# Fitting a minibinder to an acidic loop

An aspartate sits in the middle of an acidic loop on the target, a flavodoxin-like fold domain-containing protein from Betaproteobacteria. That loop, with the helices and strand beside it, is the site for a 94-residue helical minibinder.

Target sequence: MLIVHAHPRPSQSRVVKDLLSVLQARPGAEVRSLYQLYPDFDIDVEAEQQALLRAQHIVWLTPVYWYSVPALMKHWIDQVLAHGWAYGHGGEALKGKACWWVASAGGSRPEYTPEGTHKRPFADYVTPIENTARFCGMQWFRPFVVHGGHAIAPQALGDLCASLEQQCEAFEGVQAQGVTAS

Starting binder: SLARHREIAERGPARVRQNPDNPDKLTRILGIGFQERQERVGEKYGDPELLRLVAEIKREGVAEALKDFDAFEALLRRIAAEVSRLAEAEERAR

Modelled complex:
């Protein structure tokens, strides 16, 4: 399992910190903390691509910023998921791998309704990120999303971490699908 | 290419000179990402001196190394010189 972790201020998020601890405890887990590795946004594309090649199970661990991922995570997607490598002609490096978005949203679940601030279910904001993964030929695992992280009680966070741990087993069970034919 | 790696390595000594009063910033920008990049160059191109120099930073840590500012800057200049030597050799091989 490769965890691509992107939080600009990790000490300010108990939720993302606890989620990372659960994911990092998995046997064979590799963590790439993008804001620690690339504080100047100068991504080592070759290093990131080699980490992706070693993994069959890829986790994107982020807060939700402006209905999406943080700027450096988007920059990583733009730079690392390159034409001719991740997609396009000859771009088969990620085909059949499993991808999982594990996210913390500050907004509560009721805010993601027609009556709430965000007007749409959270799932509607997942689609661009899901399509990114699927366009690269990856299998998309249903996102794990913690809502209302600013006000979450310690016991509730503990229950969510236990749930995440159980879902890690399901995610690791997603078999790589060969893209080589017949 | 090594040209980009040379550019990044040369930022090391420049960043130390530009940030004499900001050890926290230097610890971040010369941290594990910078060190991993230099180490990968040394491994890929078979440069044991570059690997030794990076290992000195990894063993001591940037915060501790900054206690001798001039020595740390000199160490970073040696790293940059190794990467520059490799980049020049690659250019000539064309």
């Amino acid at each position: 399992m490769l965890i691509v972790h992107a939080h600009p201020r990790p000490s300010q998020s108990r939720v993302v910190k606890d989620l990372l601890s659960v994911l990092q405890a998995r046997p064979g887990a590799e963590v790439r903390s993008l804001y620690q590795l690339y504080p100047d946004f100068d991504i080592d594309v070759e290093a990131e691509q080699q980490a992706l090649l070693r993994a069959q199970h890829i986790v994107w661990l982020t807060p939700v910023y402006w209905y999406s991922v943080p700027a450096l995570m988007k920059h990583w997607i733009d730079q690392v998921l390159a034409h001719g490598w991740a997609y396009g002609h000859g771009g088969e490096a990620l085909k059949g791998k499993a991808c999982w978005w594990v996210a913390s949203a500050g907004g509560s679940r009721p805010e993601y309704t027609p009556e709430g601030t965000h007007k749409r279910p959270f799932a509607d904001y997942v689609t661009p990120i899901e399509n990114t993964a699927r366009f690269c030929g990856m299998q998309w695992f249903r996102p794990f999303v913690v809502h209302g992280g600013h006000a979450i009680a310690p016991q509730a966070l503990g229950d969510l971490c236990a749930s995440l741990e159980q879902q890690c087993e399901a995610f690791e069970g997603v078999q790589a699908q060969g893209v080589t034919a017949s | 290419s090594l040209a980009r790696h040379r550019e990044i390595a040369e930022r090391g000594p420049a960043r130390v000179r530009q940030n004499p009063d900001n050890p926290d910033k230097l610890t971040r920008i010369l941290g594990i990402g910078f060190q991993e990049r230099q180490e990968r160059v040394g491994e890929k191109y078979g440069d044991p001196e570059l690997l030794r120099l990076v290992a000195e930073i990894k063993r001591e840590g940037v915060a501790e190394a900054l206690k001798d500012f001039d020595a740390f800057e000199a160490l970073l200049r040696r790293i940059a010189a190794e990467v520059s030597r490799l980049a020049e050799a690659e250019e000539r091989a064309r």

All structures and binding changes here are computed predictions, with nothing measured in the lab.

The aspartate is the target's Asp42, and in the starting design it forms salt bridges with Arg4 and Arg11 on the binder's first helix. The binder's third helix lies across the neighbouring surface, from the target's Arg32 and Leu37 to its Asp44 and Glu46. Each mutant carries one substitution and is compared with the working design, meaning the best design so far.

1. The model says aspartate in place of the binder's Glu36 greatly weakens the interface. Glu36, on the third helix, forms a salt bridge with the target's Arg32, whereas the mutant cannot be placed reliably on the target. Aspartate keeps the charge but is one carbon shorter, which suggests that reach matters here.

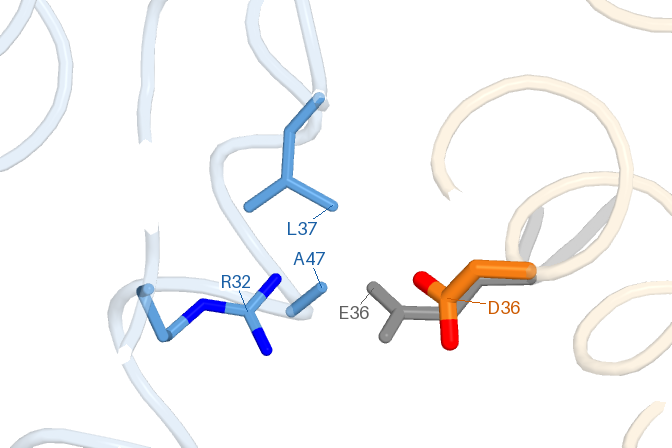
Aspartate (orange) in place of the binder's Glu36 (gray), with the target's Arg32, Leu37 and Ala47 in blue. In every panel, a dashed line is a polar contact in that particular model; the description keeps to bonds found in a majority of the models.

2. Histidine in place of the binder's Arg11 is expected to weaken binding. The arginine reaches from the first helix to the target's Asp42, and without it the binder's position becomes uncertain. Histidine is shorter and mostly uncharged at neutral pH, so it is probably a poor partner for that carboxylate.

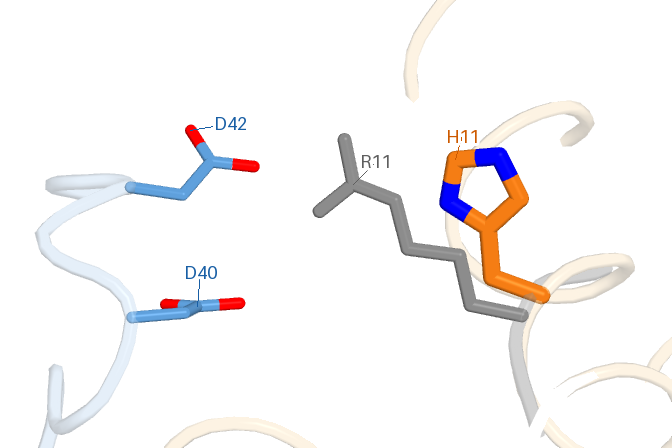
Histidine in place of Arg11, with the target's Asp40 and Asp42.

3. For the mutant with alanine in place of the binder's Arg40, predicted affinity falls sharply. This third-helix arginine pairs with the target's Asp44 and rests against its Ala47. A methyl group offers neither the charge nor the length, which may be why no convincing complex emerges.

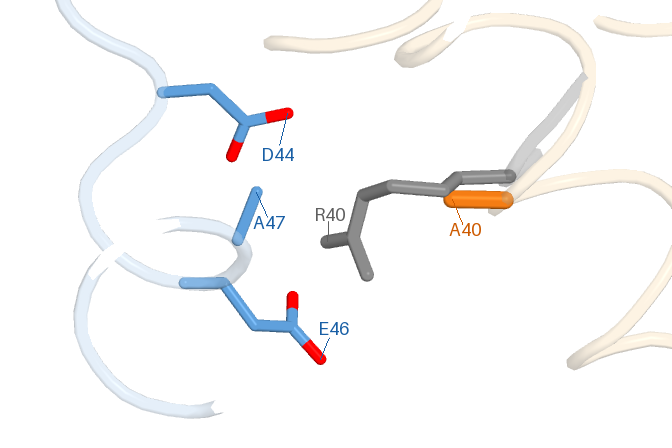
Alanine in place of Arg40, with the target's Asp44, Glu46 and Ala47.

4. The model says tyrosine in place of the binder's Ile8 strengthens the interface. From the first helix, isoleucine only grazes the target's Asp42. Tyrosine lies against it, and the binder's Arg37 gains a salt bridge to the same aspartate. The larger side chain plausibly fills a gap beside the loop. This mutant becomes the working design.

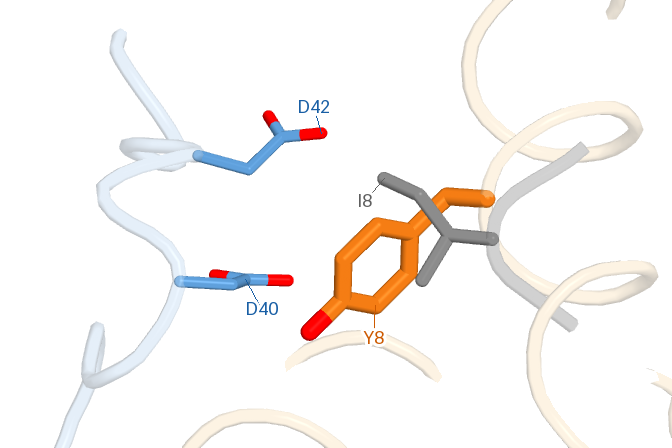
Tyrosine in place of Ile8, with the target's Asp40 and Asp42.

5. Tyrosine in place of the binder's Gly33 is expected to weaken binding severely. The glycine, on the third helix, brushes the target's Gln36 and Leu37, while the mutant has no dependable binding arrangement. A light contact need not mean spare room: the helix may pass too close to the target to fit a ring.

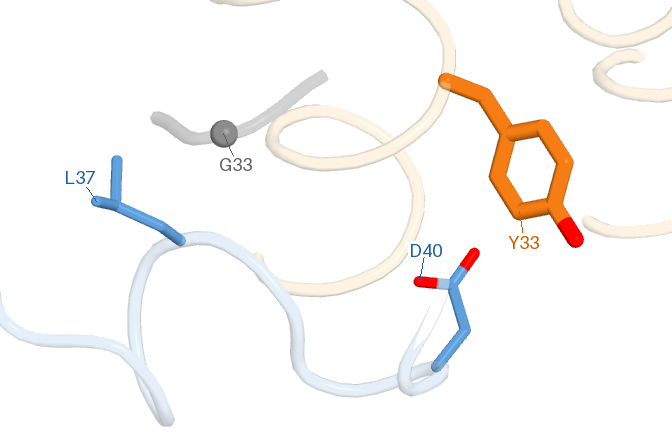
Tyrosine in place of Gly33, laid onto the earlier design's pose, with the target's Leu37 and Asp40.

6. With histidine in place of the binder's Arg15, predicted affinity rises. The first-helix arginine leans on the target's Asp40 and forms a salt bridge with it, while histidine makes no lasting contact with the target. The contacts do not explain the gain. His15 joins Tyr8 in the working design.

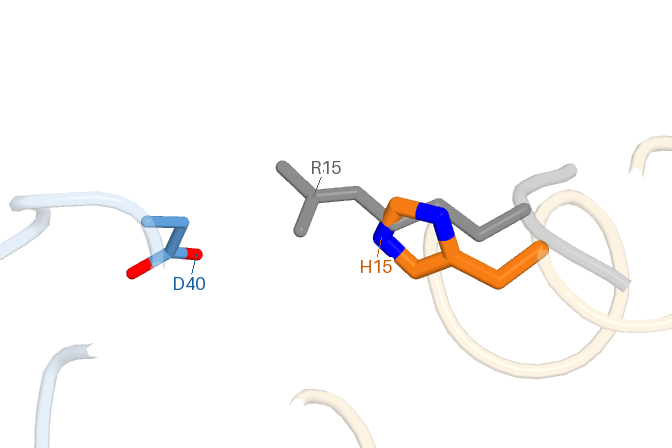
Histidine in place of Arg15, with the target's Asp40.

7. The model says alanine in place of the binder's Tyr8 weakens the interface. Alanine loses the packing against the target's Asp42, presumably because it is too small to reach. Elsewhere, the binder's His5 gains a hydrogen bond to the target's Glu46, and the binder's Arg37 loses a salt bridge to the target's Asp44. Tyrosine stays.

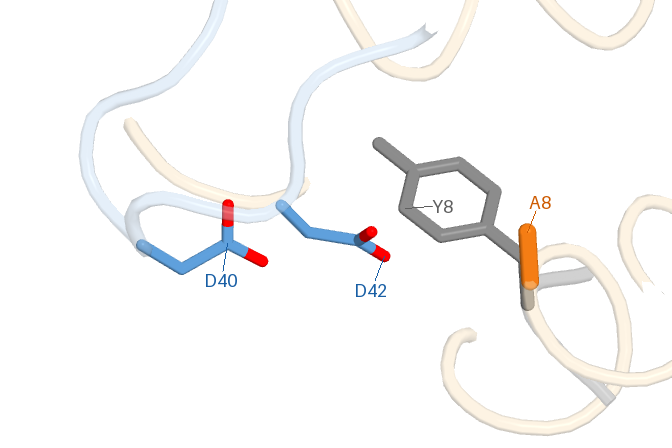
Alanine in place of Tyr8, with the target's Asp40 and Asp42.

8. Tryptophan in place of the binder's Arg4 is expected to weaken binding greatly. Near the start of the first helix, a salt bridge with the target's Asp42 gives way to a glancing touch. The neutral indole ring is large, but bulk apparently cannot stand in for positive charge here.

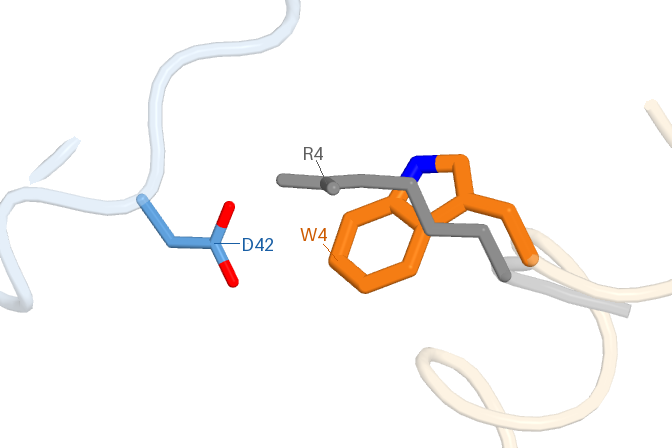
Tryptophan in place of Arg4, with the target's Asp42.

9. For the mutant with arginine in place of the binder's Ile32, predicted affinity falls. The isoleucine, on the third helix, nestles against the target's Gln36 and Leu37. Arginine keeps the leucine contact but brings its charge close to the target's own Arg32, so repulsion is a likely cause. The binder's Arg11 also gains a salt bridge to the target's Asp40, while the binder's Arg37 loses its bridge to the target's Asp44.

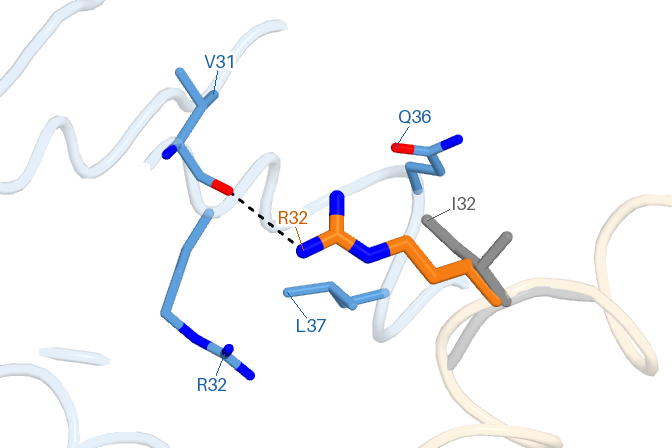
Arginine in place of the binder's Ile32, with the target's Val31, Arg32, Gln36 and Leu37.

10. The model says tryptophan in place of the binder's Gly33 greatly weakens the interface. Glycine sits lightly beside the target's Gln36 and Leu37, and with the largest side chain in that spot, the complex is no longer predicted with confidence. As with tyrosine, crowding is the likely reason.

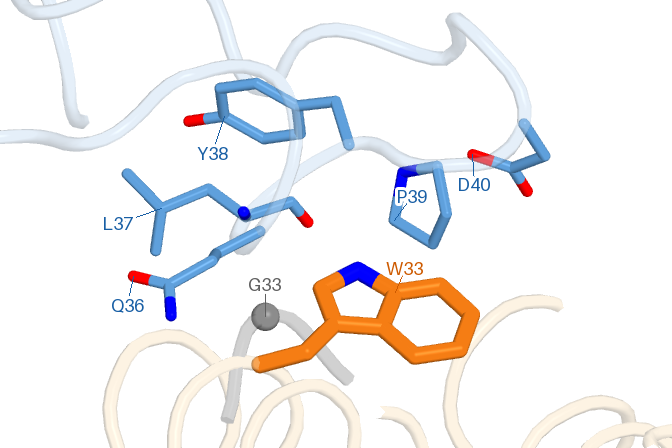
Tryptophan in place of Gly33, with the target's Gln36, Leu37, Tyr38, Pro39 and Asp40.

11. Glutamate in place of the binder's Asp24 is expected to leave binding about as it is. Neither residue holds a contact with the target from this second-helix position, and the charge is unchanged. The binder's Arg11 again picks up the target's Asp40 as the binder's Arg37 gives up its salt bridge to the target's Asp44, with no clear net effect. The working design keeps Asp24.

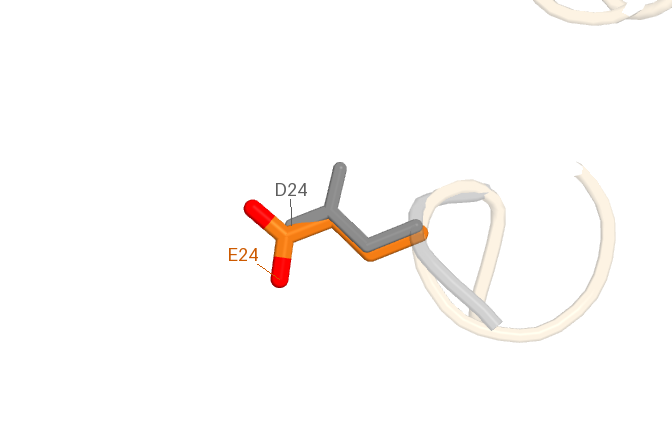
Glutamate in place of Asp24, with no target residue close enough to draw.

12. With asparagine in place of the binder's Arg40, predicted affinity drops steeply. In the working design, the arginine bridges to the target's Asp44 and Glu46 while lying against its Ala47. The mutant finds no trustworthy fit. Asparagine can form hydrogen bonds but is short and neutral, so polarity alone seems insufficient.

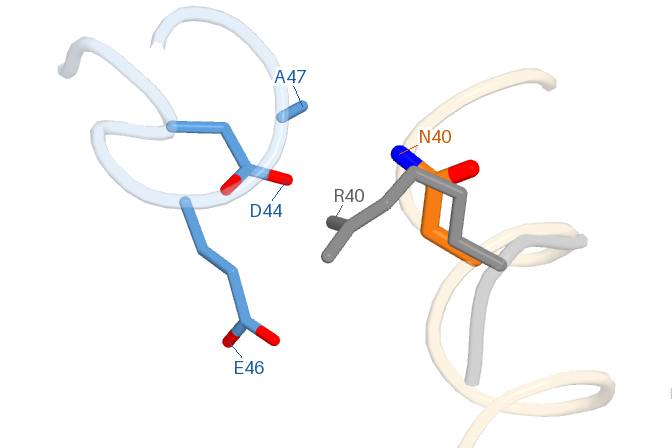
Asparagine in place of Arg40, with the target's Asp44, Glu46 and Ala47.

13. The model says methionine in place of the binder's Arg40 severely weakens the interface. Methionine is long and flexible and could in principle cover the target's Ala47, but it cannot form arginine's salt bridges with the target's Asp44 and Glu46. The binder's placement is again uncertain, which points to a need for charge beyond mere length.

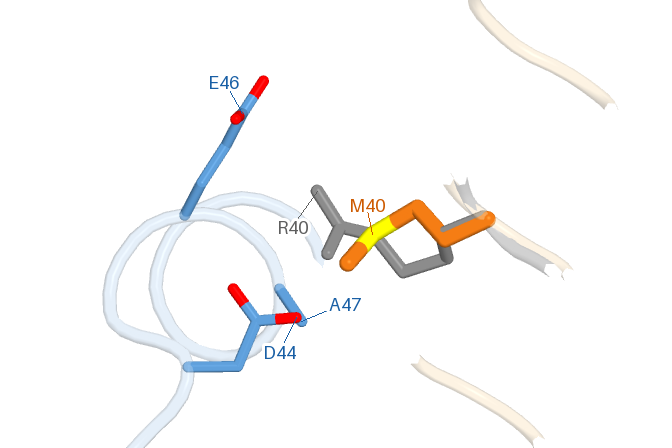
Methionine in place of Arg40, laid onto the earlier design's pose, with the target's Asp44, Glu46 and Ala47.

14. Tyrosine in place of the binder's Lys25 is expected to improve binding. Neither side chain consistently touches the target from this spot on the second helix. Elsewhere, the binder's Arg11 gains a salt bridge with the target's Asp40, and the binder's Arg37 settles against the target's Asp42 while losing its bridge to Asp44. Similar shifts occur in mutants that do not improve, so the effect may be indirect and its cause is unclear. Tyr25 enters the working design.

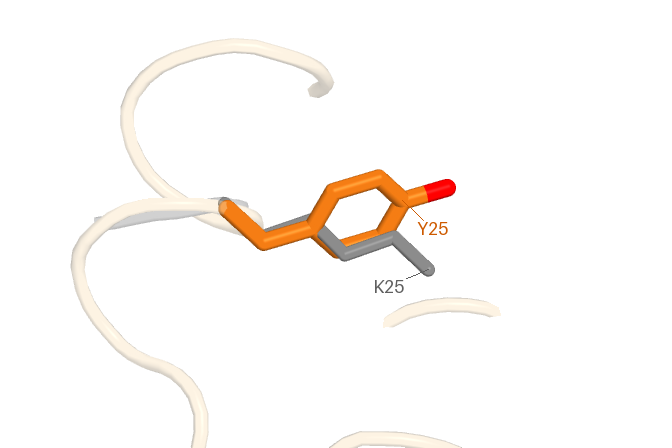
Tyrosine in place of Lys25, with no target residue close enough to draw.

15. For the mutant with tryptophan in place of the binder's Glu36, predicted affinity falls sharply. The ring lies against the target's Leu37, but the salt bridge with the target's Arg32 is gone. Taken with the aspartate mutant, this suggests that the position needs both a negative charge and the length to deliver it.

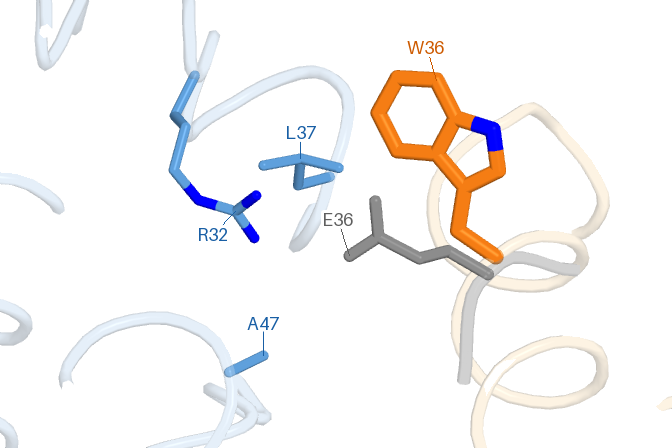
Tryptophan in place of Glu36, with the target's Arg32, Leu37 and Ala47.

16. The model says valine in place of the binder's Arg40 greatly weakens the interface. Short, branched and nonpolar, valine has no way to pair with the target's Asp44 and Glu46, and no reliable complex is predicted. It shares its lack of charge with alanine, asparagine and methionine, making that the simplest explanation for all of them.

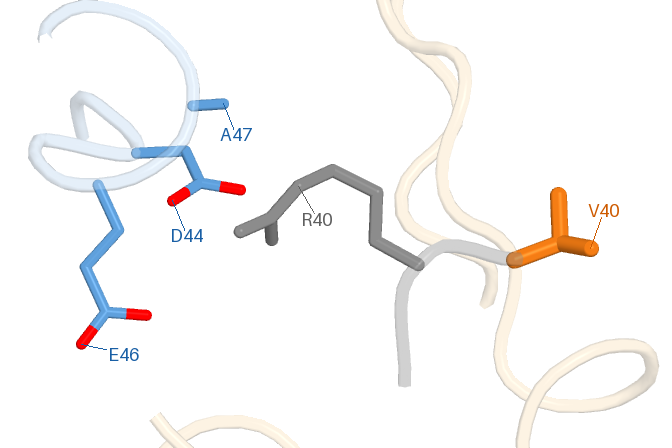
Valine in place of Arg40, laid onto the earlier design's pose, with the target's Asp44, Glu46 and Ala47.

17. Isoleucine in place of the binder's Gly33 is expected to weaken binding greatly. Glycine's faint contact with the target's Gln36 and Leu37 gives way to an uncertain arrangement. A hydrophobic side chain often suits a neighbouring leucine, yet here even one smaller than the aromatic rings appears too bulky.

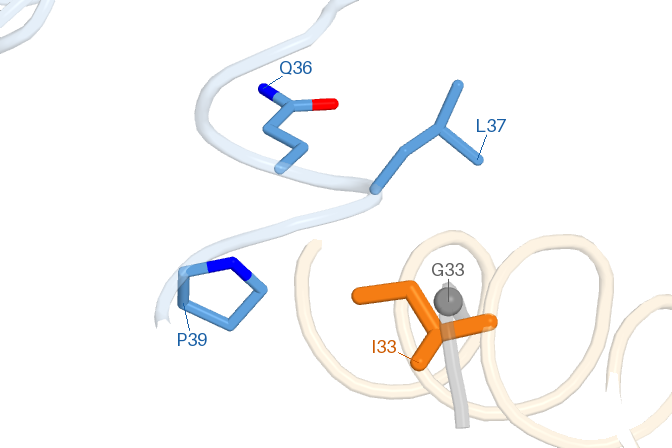
Isoleucine in place of Gly33, with the target's Gln36, Leu37 and Pro39.

18. With valine in place of the binder's Tyr8, predicted affinity falls. Valine only skims the target's Asp42 where tyrosine presses against it, and the binder's Arg37 also stops packing against that aspartate. Like isoleucine and alanine, valine probably fills too little of the space.

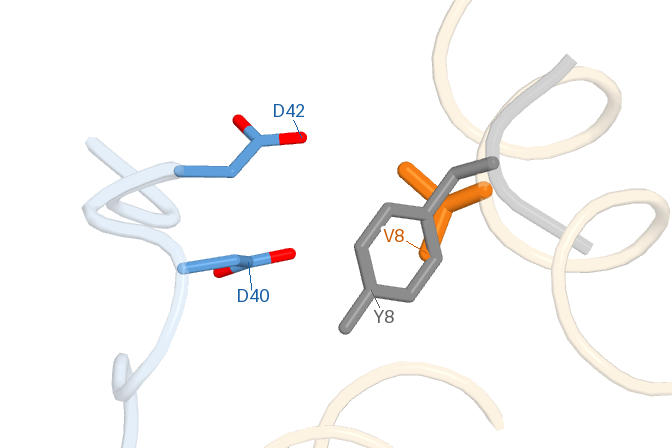
Valine in place of Tyr8, with the target's Asp40 and Asp42.

The best design overall is mutant 14, with tyrosine in place of Ile8, histidine in place of Arg15 and tyrosine in place of Lys25. Its interface is modelled with confidence, and it is predicted to bind far better than the starting design.

Final binder: SLARHREYAERGPAHVRQNPDNPDYLTRILGIGFQERQERVGEKYGDPELLRLVAEIKREGVAEALKDFDAFEALLRRIAAEVSRLAEAEERAR

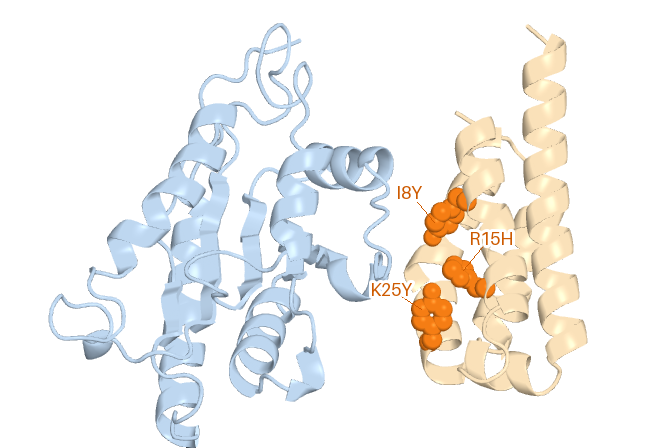
The whole final complex, with the target in pale blue, the binder in pale orange and the side chains that differ from the start as orange spheres.

Against this target, the predictions favor long, positively charged side chains facing the acidic residues. On the binder's first helix, Arg4 pairs with the target's Asp42, and Arg11 with the target's Asp40 and Asp42. On the third helix, Arg37 holds the target's Asp42 by both backbone and side chain, Arg40 spans the target's Asp44 and Glu46, and Lys44 also meets that glutamate. The roles of Arg37 and Lys44 rest on modelled contacts alone, since neither is substituted.

Beside the loop, the favored chemistry changes: a glutamate at binder position 36 to reach the target's Arg32, a nonpolar isoleucine at 32 against the target's Gln36 and Leu37, and a glycine at 33, apparently to let the helix sit close. Tyrosine at binder position 8 adds packing against the loop, as does the binder's Ile29 at the target's Pro39 and Asp40. The binder's His15 and Tyr25 are favored too, for reasons the contacts leave open.

The predictions argue against neutral replacements for the binder's arginines at 4, 11 and 40, a shorter or uncharged residue at 36, small side chains at 8, bulk at 33, and a positive charge at 32, where this otherwise acidic site presents an arginine of its own.